The starting design is a nanobody (VHH) modelled against a nuclear transport factor 2 family protein, with its long CDR3 loop making most of the contact.

Target: MTVVHPAQPAEARATGTESAESSESTVRRYYDLVDSGDVAGLVSLFTPDATYHRPGYRPMVGHEAMTSFYSGERVIKEGRHTLDTVVEHGARIAVHGEFNGVLRDESTVSLRFADFFQVAGDGRFSRRDTFFFAPLV

Starting nanobody: EVQLVESGGGVVQPGGSLRLSCAASGFLSDGDALSWVRQAPGKGPEWVSSILIRNGRIMYADSVKGRFTISRDNSKNTLYLQMNSLRPEDTALYYCAKDDLPGFGIDRSSQGTLVTVSS

Backbone model:
């Protein structure tokens, strides 16, 4: 048994039965891809016209913009998203968690965040909205 | 959409000084850092310095420590890089950038400002 297993990569083996990749599972995989720096992988989880809404920015639109955003010289050496709560309701997924990063001077950063994802009919994200737990005043 | 516009590049002799400016439009959040990144001819991009919005923490690449100073206008979205004791190896196109720490991505200026250090 030496063939590439057409038993469907994890997403394709998401048969629409219990083992199908749920929208929650896709969201968890998204953060794993971000943390591992797999830019092509994480961008592929979005529809071609998807939007990403971040604090202080106009919405980022489409795969080219996302690829550029995730590619660059960062002040963070490494980071990890830890999800506390994932709530799925229809085509919407809400996430609450914490980001922990190690900076180039070996100091650390910790930020609490929330994300809301809209899921398209094909299971990819059509929208991501990000919020940070931070005081305004 | 965030726009980053830098200025202040030019030609200077070794040992000279230049001050770069970067005007950032848009909102800066506690999850952001502002950075300088440079790219010398024929080389890949090199991180130079950052300042965290949340707490003002400043970091420098070892190659520029003691010679370069990053600062931010306390009323604004304006970032500065004071470059002293310049060396020929500092010759590069300098970009400013907004680093979205928890978003794991970066928005960089599109043009950069050229610094040439030669005698």
């Amino acid at each position: 048994m030496t063939v590439v297993h057409p038993a469907q990569p994890a997403e394709a083996r998401a048969t629409g039965t219990e083992s199908a990749e749920s929208s929650e599972s896709t969201v968890r995989r998204y953060y794993d891809l971000v943390d591992s720096g797999d830019v092509a992988g994480l961008v592929s989880l979005f529809t071609p016209d998807a939007t990403y809404h971040r604090p202080g920015y106009r919405p980022m639109v489409g795969h080219e913009a996302m690829t550029s955003f995730y590619s660059g010289e960062r002040v963070i050496k490494e980071g990890r998203h830890t999800l506390d709560t994932v709530v799925e309701h229809g085509a919407r997924i809400a996430v609450h968690g914490e980001f922990n990063g190690v900076l180039r001077d070996e100091s650390t950063v910790s930020l609490r965040f929330a994300d809301f994802f809209q899921v398209a009919g094909d299971g990819r994200f059509s929208r991501r909205d990000t919020f940070f737990f931070a005081p305004l005043v | 959409e965030v726009q980053l516009v830098e200025s202040g590049g030019g030609v200077v002799q070794p040992g000279g000084s230049l001050r770069l400016s970067c005007a950032a439009s848009g909102f800066l959040s506690d999850g952001d850092a502002l950075s300088w990144v440079r790219q010398a001819p024929g080389k890949g991009p090199e991180w130079v310095s950052s300042i965290l919005i949340r707490n003002g923490r400043i970091m420098y690449a070892d190659s520029v420590k003691g010679r370069f100073t990053i600062s931010r206008d306390n009323s604004k979205n304006t970032l500065y890089l004071q470059m002293n004791s310049l060396r020929p190896e500092d010759t590069a196109l300098y970009y400013c950038a907004k680093d979205d720490l928890p978003g794991f991505g970066i928005d960089r200026s599109s043009q950069g400002t050229l610094v040439t250090v030669s005698s």

Numbering runs sequentially along each chain and follows no antibody scheme. In CDR3, binder Pro102 and Phe104 meet a largely hydrophobic patch that includes target Val34, Ile76, Phe99 and Phe132, while several loop residues engage target Arg74. Binder Trp47, Ser50, Leu52, Arg57 and Met59 cover a second patch around target Val75, Leu103 and Asp105. All structures and binding outcomes here are computed, with no experimental measurements behind them. Each round edits the baseline, meaning the best design so far.

Round 1 tries L101P. Binder Leu101 rests on target Ile76, and its backbone hydrogen-bonds to target Arg74. Which direction does binding move?

Prediction: Downward. The nanobody no longer settles into a reliable pose. Proline restricts the backbone and has less reach than leucine, so it may disturb both contacts.

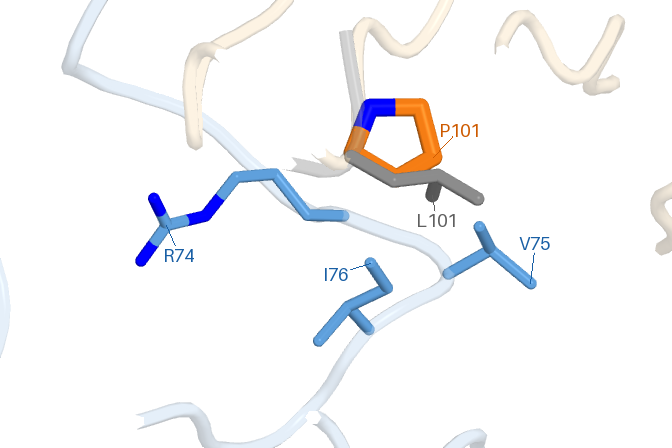
The L101P edit, with the old side chain in gray, the new one in orange, and target Arg74, Val75 and Ile76 in blue. Here and below, any dashes link polar atoms that lie close in one sampled model; the text counts only contacts that most of the models share.

Round 2 pairs M59H with P102N. Binder Met59 lies against target Val75, Leu103 and Asp105. Binder Pro102 touches target Phe99, Leu111 and Phe132, with a backbone hydrogen bond to His81. Is binding preserved in this variant?

Prediction: No, it is reduced, and the placement becomes uncertain. Both edits bring polar groups to mostly greasy surfaces, and either could be responsible.

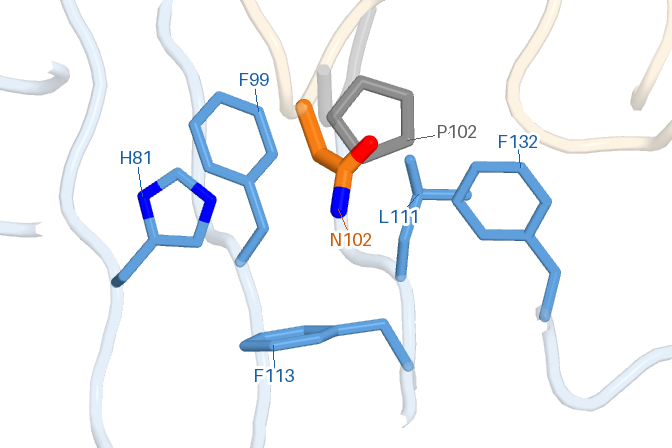
P102N beside target His81, Phe99, Leu111 and Phe132.

Round 3 combines P102A, at that same proline, with I106T. Binder Ile106 touches target Gly72 and Arg74 and shares a backbone hydrogen bond with Phe69. Does the pair improve binding?

Prediction: Yes, and both edits enter the baseline. Ala102 keeps the contacts with target His81, Phe99 and Phe132, and Thr106 keeps those with Phe69 and Gly72. The loop loses a salt bridge and hydrogen bonds to target Arg74, so the contacts do not readily explain the gain.

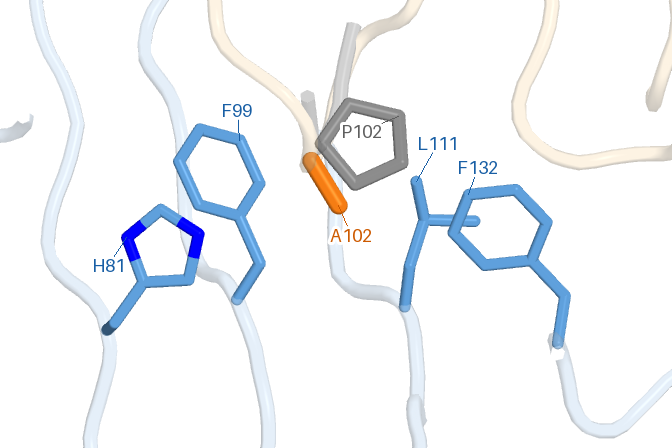
P102A among target His81, Phe99, Leu111 and Phe132.

Round 4 tries G31L and G103I. Binder Gly31 only grazes target Leu111, while binder Gly103 brushes target Val34, Tyr52, Phe69 and Tyr70. Which way does binding move?

Prediction: Sharply downward, with no dependable pose. Light contact does not always mean spare room. Either branched side chain may crowd the target or force its loop out of a shape that glycine allows.

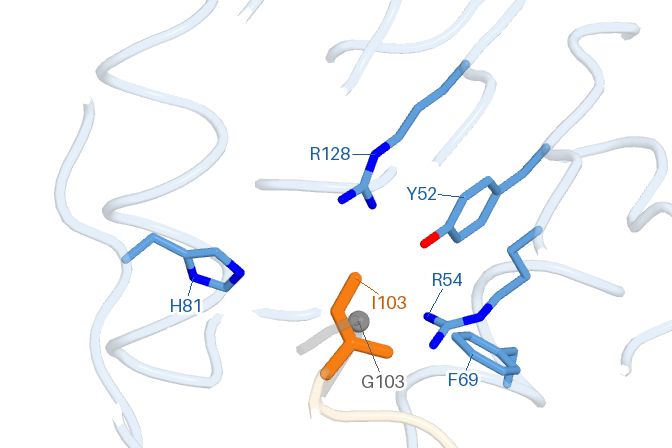
G103I with target Tyr52, Arg54, Phe69 and His81.

Round 5 brings M59N and A102L. Binder Met59 covers target Val75, Leu103 and Asp105, and binder Ala102 sits by target His81, Phe99 and Phe132. Does binding hold up?

Prediction: No, it is greatly reduced, and no clear docking emerges. Leucine may be too large for alanine's site, and asparagine may cover methionine's patch poorly. The two effects cannot be separated here.

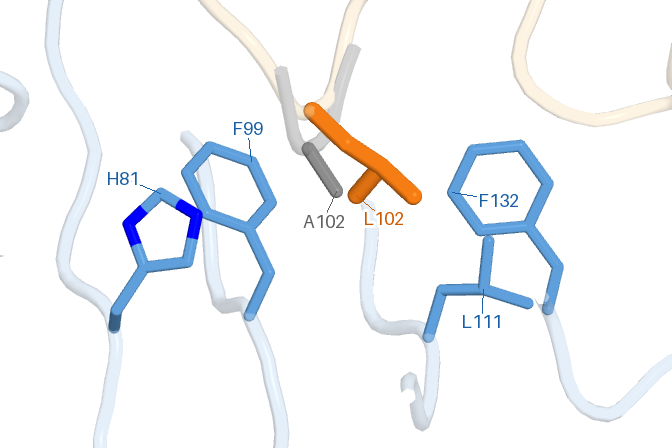
A102L next to target His81, Phe99, Leu111 and Phe132.

Round 6 joins D30Y to S50I. Binder Asp30 touches target Ala134, and binder Ser50 touches target Val75. Do these edits improve binding?

Prediction: No, they make it much worse, and the complex has no trustworthy arrangement. Both add bulk, which one or both sites may be unable to hold.

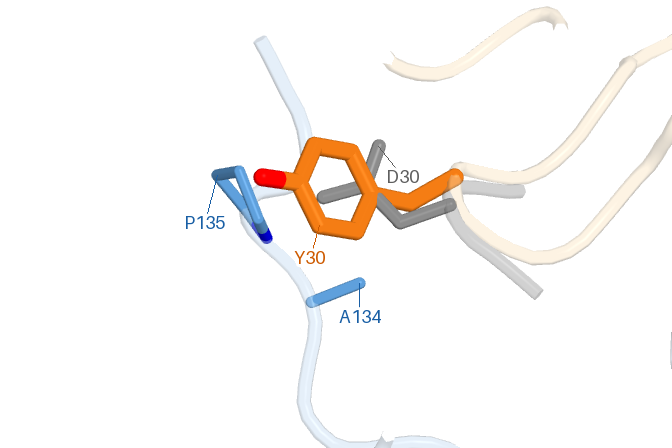
D30Y near target Ala134 and Pro135.

Round 7 makes the single edit S50L, again replacing the serine against target Val75. In which direction does binding go?

Prediction: Steeply downward, again without a settled pose. Leucine beside valine sounds like a good hydrophobic match, but this result and the previous one suggest that binder position 50 has room only for something small.

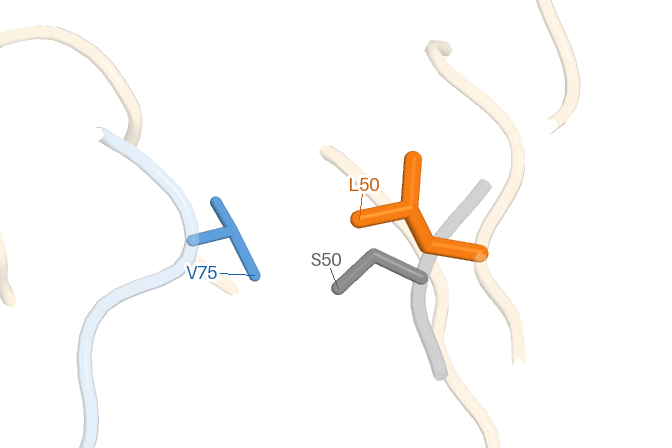
S50L beside target Val75.

Round 8 tries R57K with F104M. Binder Arg57 forms a salt bridge with target Asp105 and a hydrogen bond with Ser107. Binder Phe104 contacts target Val34, Asp35, Arg74, Ile76, Glu78, Gly79 and Phe99. Is binding preserved?

Prediction: Preserved and improved, so both edits are carried forward. Lys57 retains the salt bridge and leans on target Leu103. Met104 keeps most of the ring's partners and makes a backbone hydrogen bond to target Arg74, while binder Lys98 and Arg108 gain contacts with target Tyr57. Flexible methionine may fit the patch more easily, though neither edit can take the credit alone.

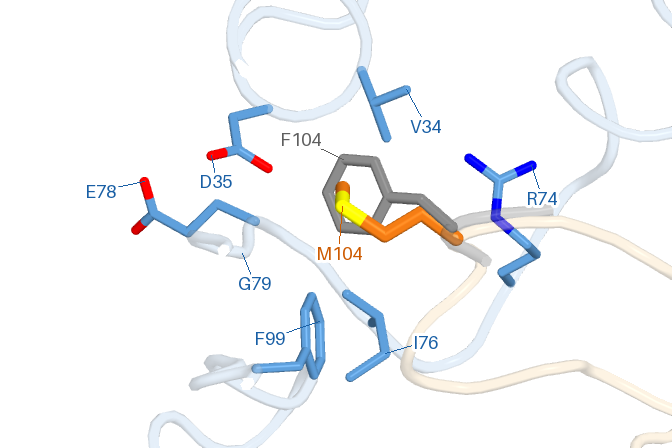
F104M among target Val34, Arg74, Ile76, Gly79 and Phe99.

Round 9 combines G105P and D107A. Binder Gly105 skims target Phe69, Tyr70 and Arg74. Binder Asp107 forms a salt bridge with target Arg54 and rests on Tyr57. Does this combination strengthen binding?

Prediction: No, it weakens it severely, leaving the pose unresolved. Proline may distort the loop, and alanine cannot form the salt bridge. Either might be enough.

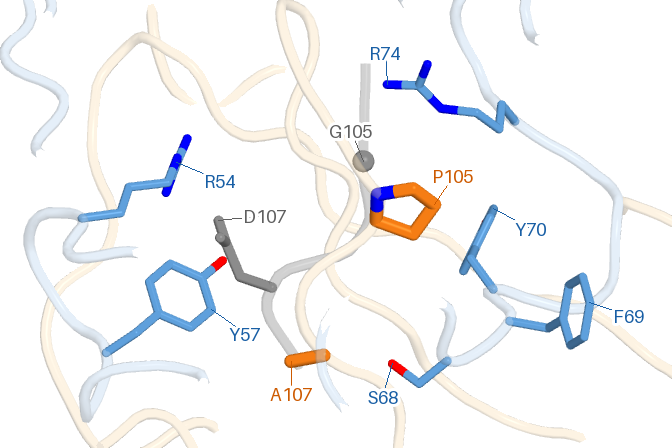
G105P and D107A with target Arg54, Tyr57, Phe69, Tyr70 and Arg74.

Round 10 applies T106I, returning to the starting residue. In the baseline, binder Thr106 meets the target through a backbone hydrogen bond with Phe69. Where does binding move?

Prediction: Downward. Ile106 touches target Gly72 but lacks that hydrogen bond. Binder Asp99 regains its salt bridge to target Arg74, yet binder Met104 loses target Ile76 and Glu78. Isoleucine did make the Phe69 bond in the starting design, so the likely cause is a shift in how the edited loop sits.

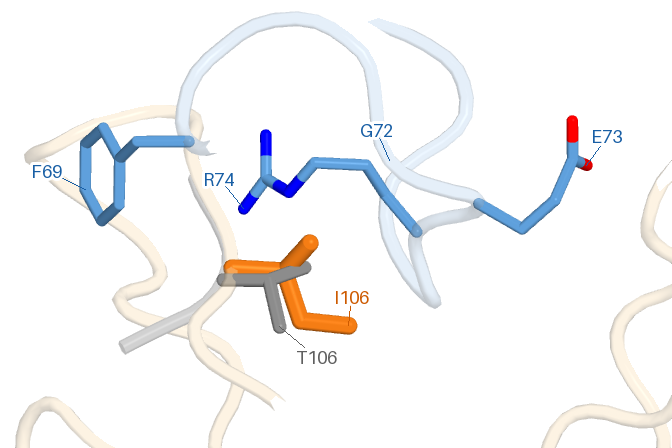
T106I alongside target Phe69, Gly72, Glu73 and Arg74.

Round 11 tries A102E. Binder Ala102 lies against target Phe99, its backbone bonded to target His81. Is binding maintained in this variant?

Prediction: No, it falls a long way, and no convincing pose remains. Glutamate probably brings too much length, and a charge that is costly to bury among hydrophobic side chains.

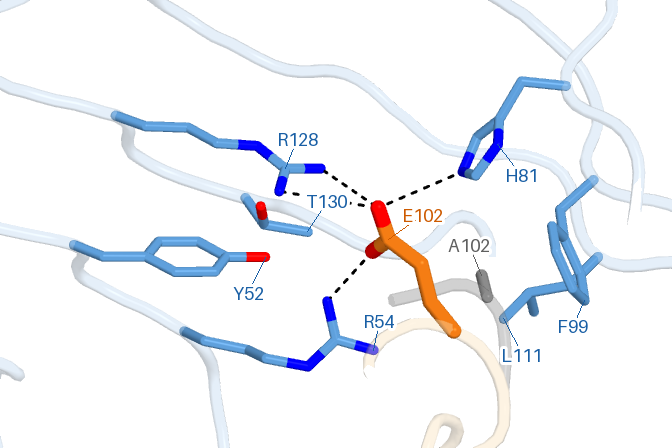
A102E with target Tyr52, Arg54, His81, Phe99 and Arg128.

Round 12 pairs D99L with A102N, at the same alanine. Binder Asp99 touches target Arg74 and hydrogen-bonds to the backbone of Val75. Does the pair improve binding?

Prediction: No, binding is far worse, although a pose persists. Leu99 touches target Glu73, Arg74 and Val75 but gives up the hydrogen bond. Asn102 keeps the bond to target His81 and meets Phe99 and Phe132. The lost bond, or a polar amide against aromatic rings, may outweigh the added contacts.

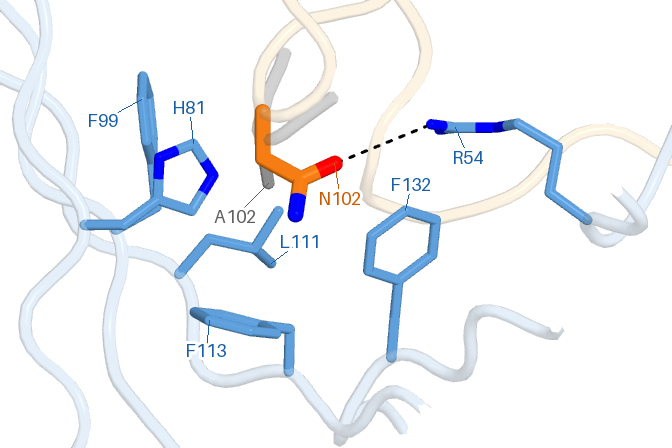
A102N beside target His81, Phe99, Leu111 and Phe132.

Round 13 makes the edit L52S. Binder Leu52 has only glancing contact with target Val75 and Leu103. Which direction does binding take?

Prediction: Downward. Ser52 makes no lasting contact with the target. Other contacts rearrange: binder Asp100 gains a salt bridge to target Arg54, while binder Lys98 loses its hydrogen bond to target Tyr57 and binder Met104 leaves target Ile76. Leucine may help by supporting the neighbouring loops.

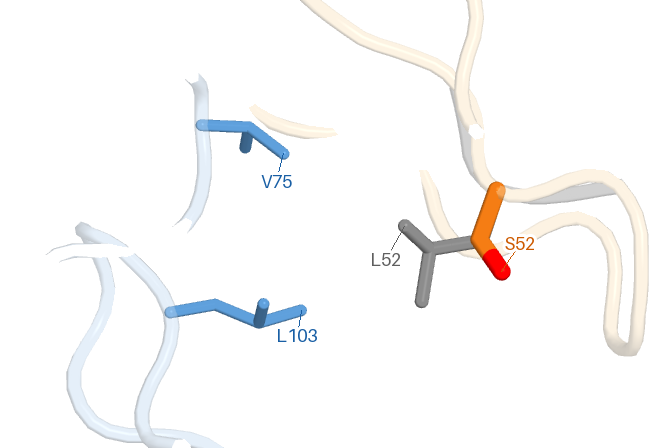
L52S near target Val75 and Leu103.

Round 14 tries T106R, replacing the threonine whose backbone bonds to target Phe69. Is binding preserved?

Prediction: No, it is reduced. Arg106 keeps that bond, adds one to the backbone of target Glu73 and lies along Arg74. However, binder Pro45 loses target Glu73, and binder Asp99 loses its hydrogen bond to target Val75. The long side chain seems to make its contacts at its neighbours' expense.

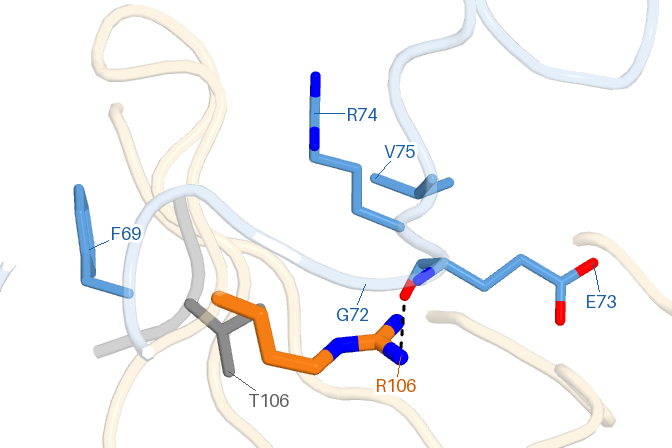
T106R with target Phe69, Glu73, Arg74 and Val75.

Round 15 applies G31A to the binder glycine that just reaches target Leu111. Does it improve binding?

Prediction: Yes, and the edit is kept. Ala31 rests on target Phe132. Binder Asp100 gains a salt bridge to target Arg54, and binder Met104 trades target Glu78 for Arg74. A methyl group plausibly fills a small gap. The leucine of round 4 may have overfilled it, though G103I clouds that comparison.

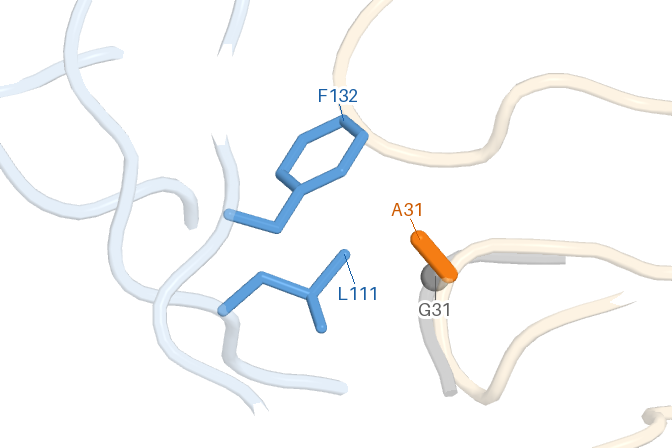
G31A beside target Leu111 and Phe132.

The best design overall carries G31A, R57K, P102A, F104M and I106T. It is predicted to bind far better than the start, with a confidently modelled interface.

Final nanobody: EVQLVESGGGVVQPGGSLRLSCAASGFLSDADALSWVRQAPGKGPEWVSSILIRNGKIMYADSVKGRFTISRDNSKNTLYLQMNSLRPEDTALYYCAKDDLAGMGTDRSSQGTLVTVSS

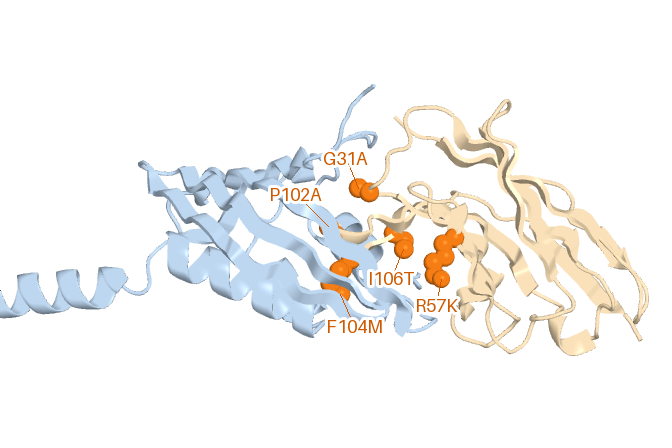
The final complex, with the target in pale blue, the binder in pale orange and the side chains that differ from the start as orange spheres.

For this target, the predictions favor close fit over added bulk, with CDR3 carrying the interface. They favor leucine at binder position 101 against target Ile76, and a small nonpolar residue at 102 beside target Phe99 and Phe132, its backbone bonded to His81. Methionine at 104 suits the surface around target Val34 and Phe99, though it is tested only together with Lys57. At 106, near target Phe69, threonine does better than isoleucine or arginine. Binder aspartates supply polar anchors, Asp99 to the backbone of target Val75, and Asp100 and Asp107 to target Arg54.

Outside that loop, the favored binder has alanine at 31 against target Phe132, a small serine at 50 and a supporting leucine at 52. It also keeps a positive charge at 57 for target Asp105, and methionine at 59 over target Val75 and Leu103. The predictions argue against bulk at binder position 50, serine at 52, proline at 101, and large or polar side chains at 102. On the weaker evidence of paired edits, they also favor leaving binder Met59, Asp99, Gly103, Gly105 and Asp107 as they are.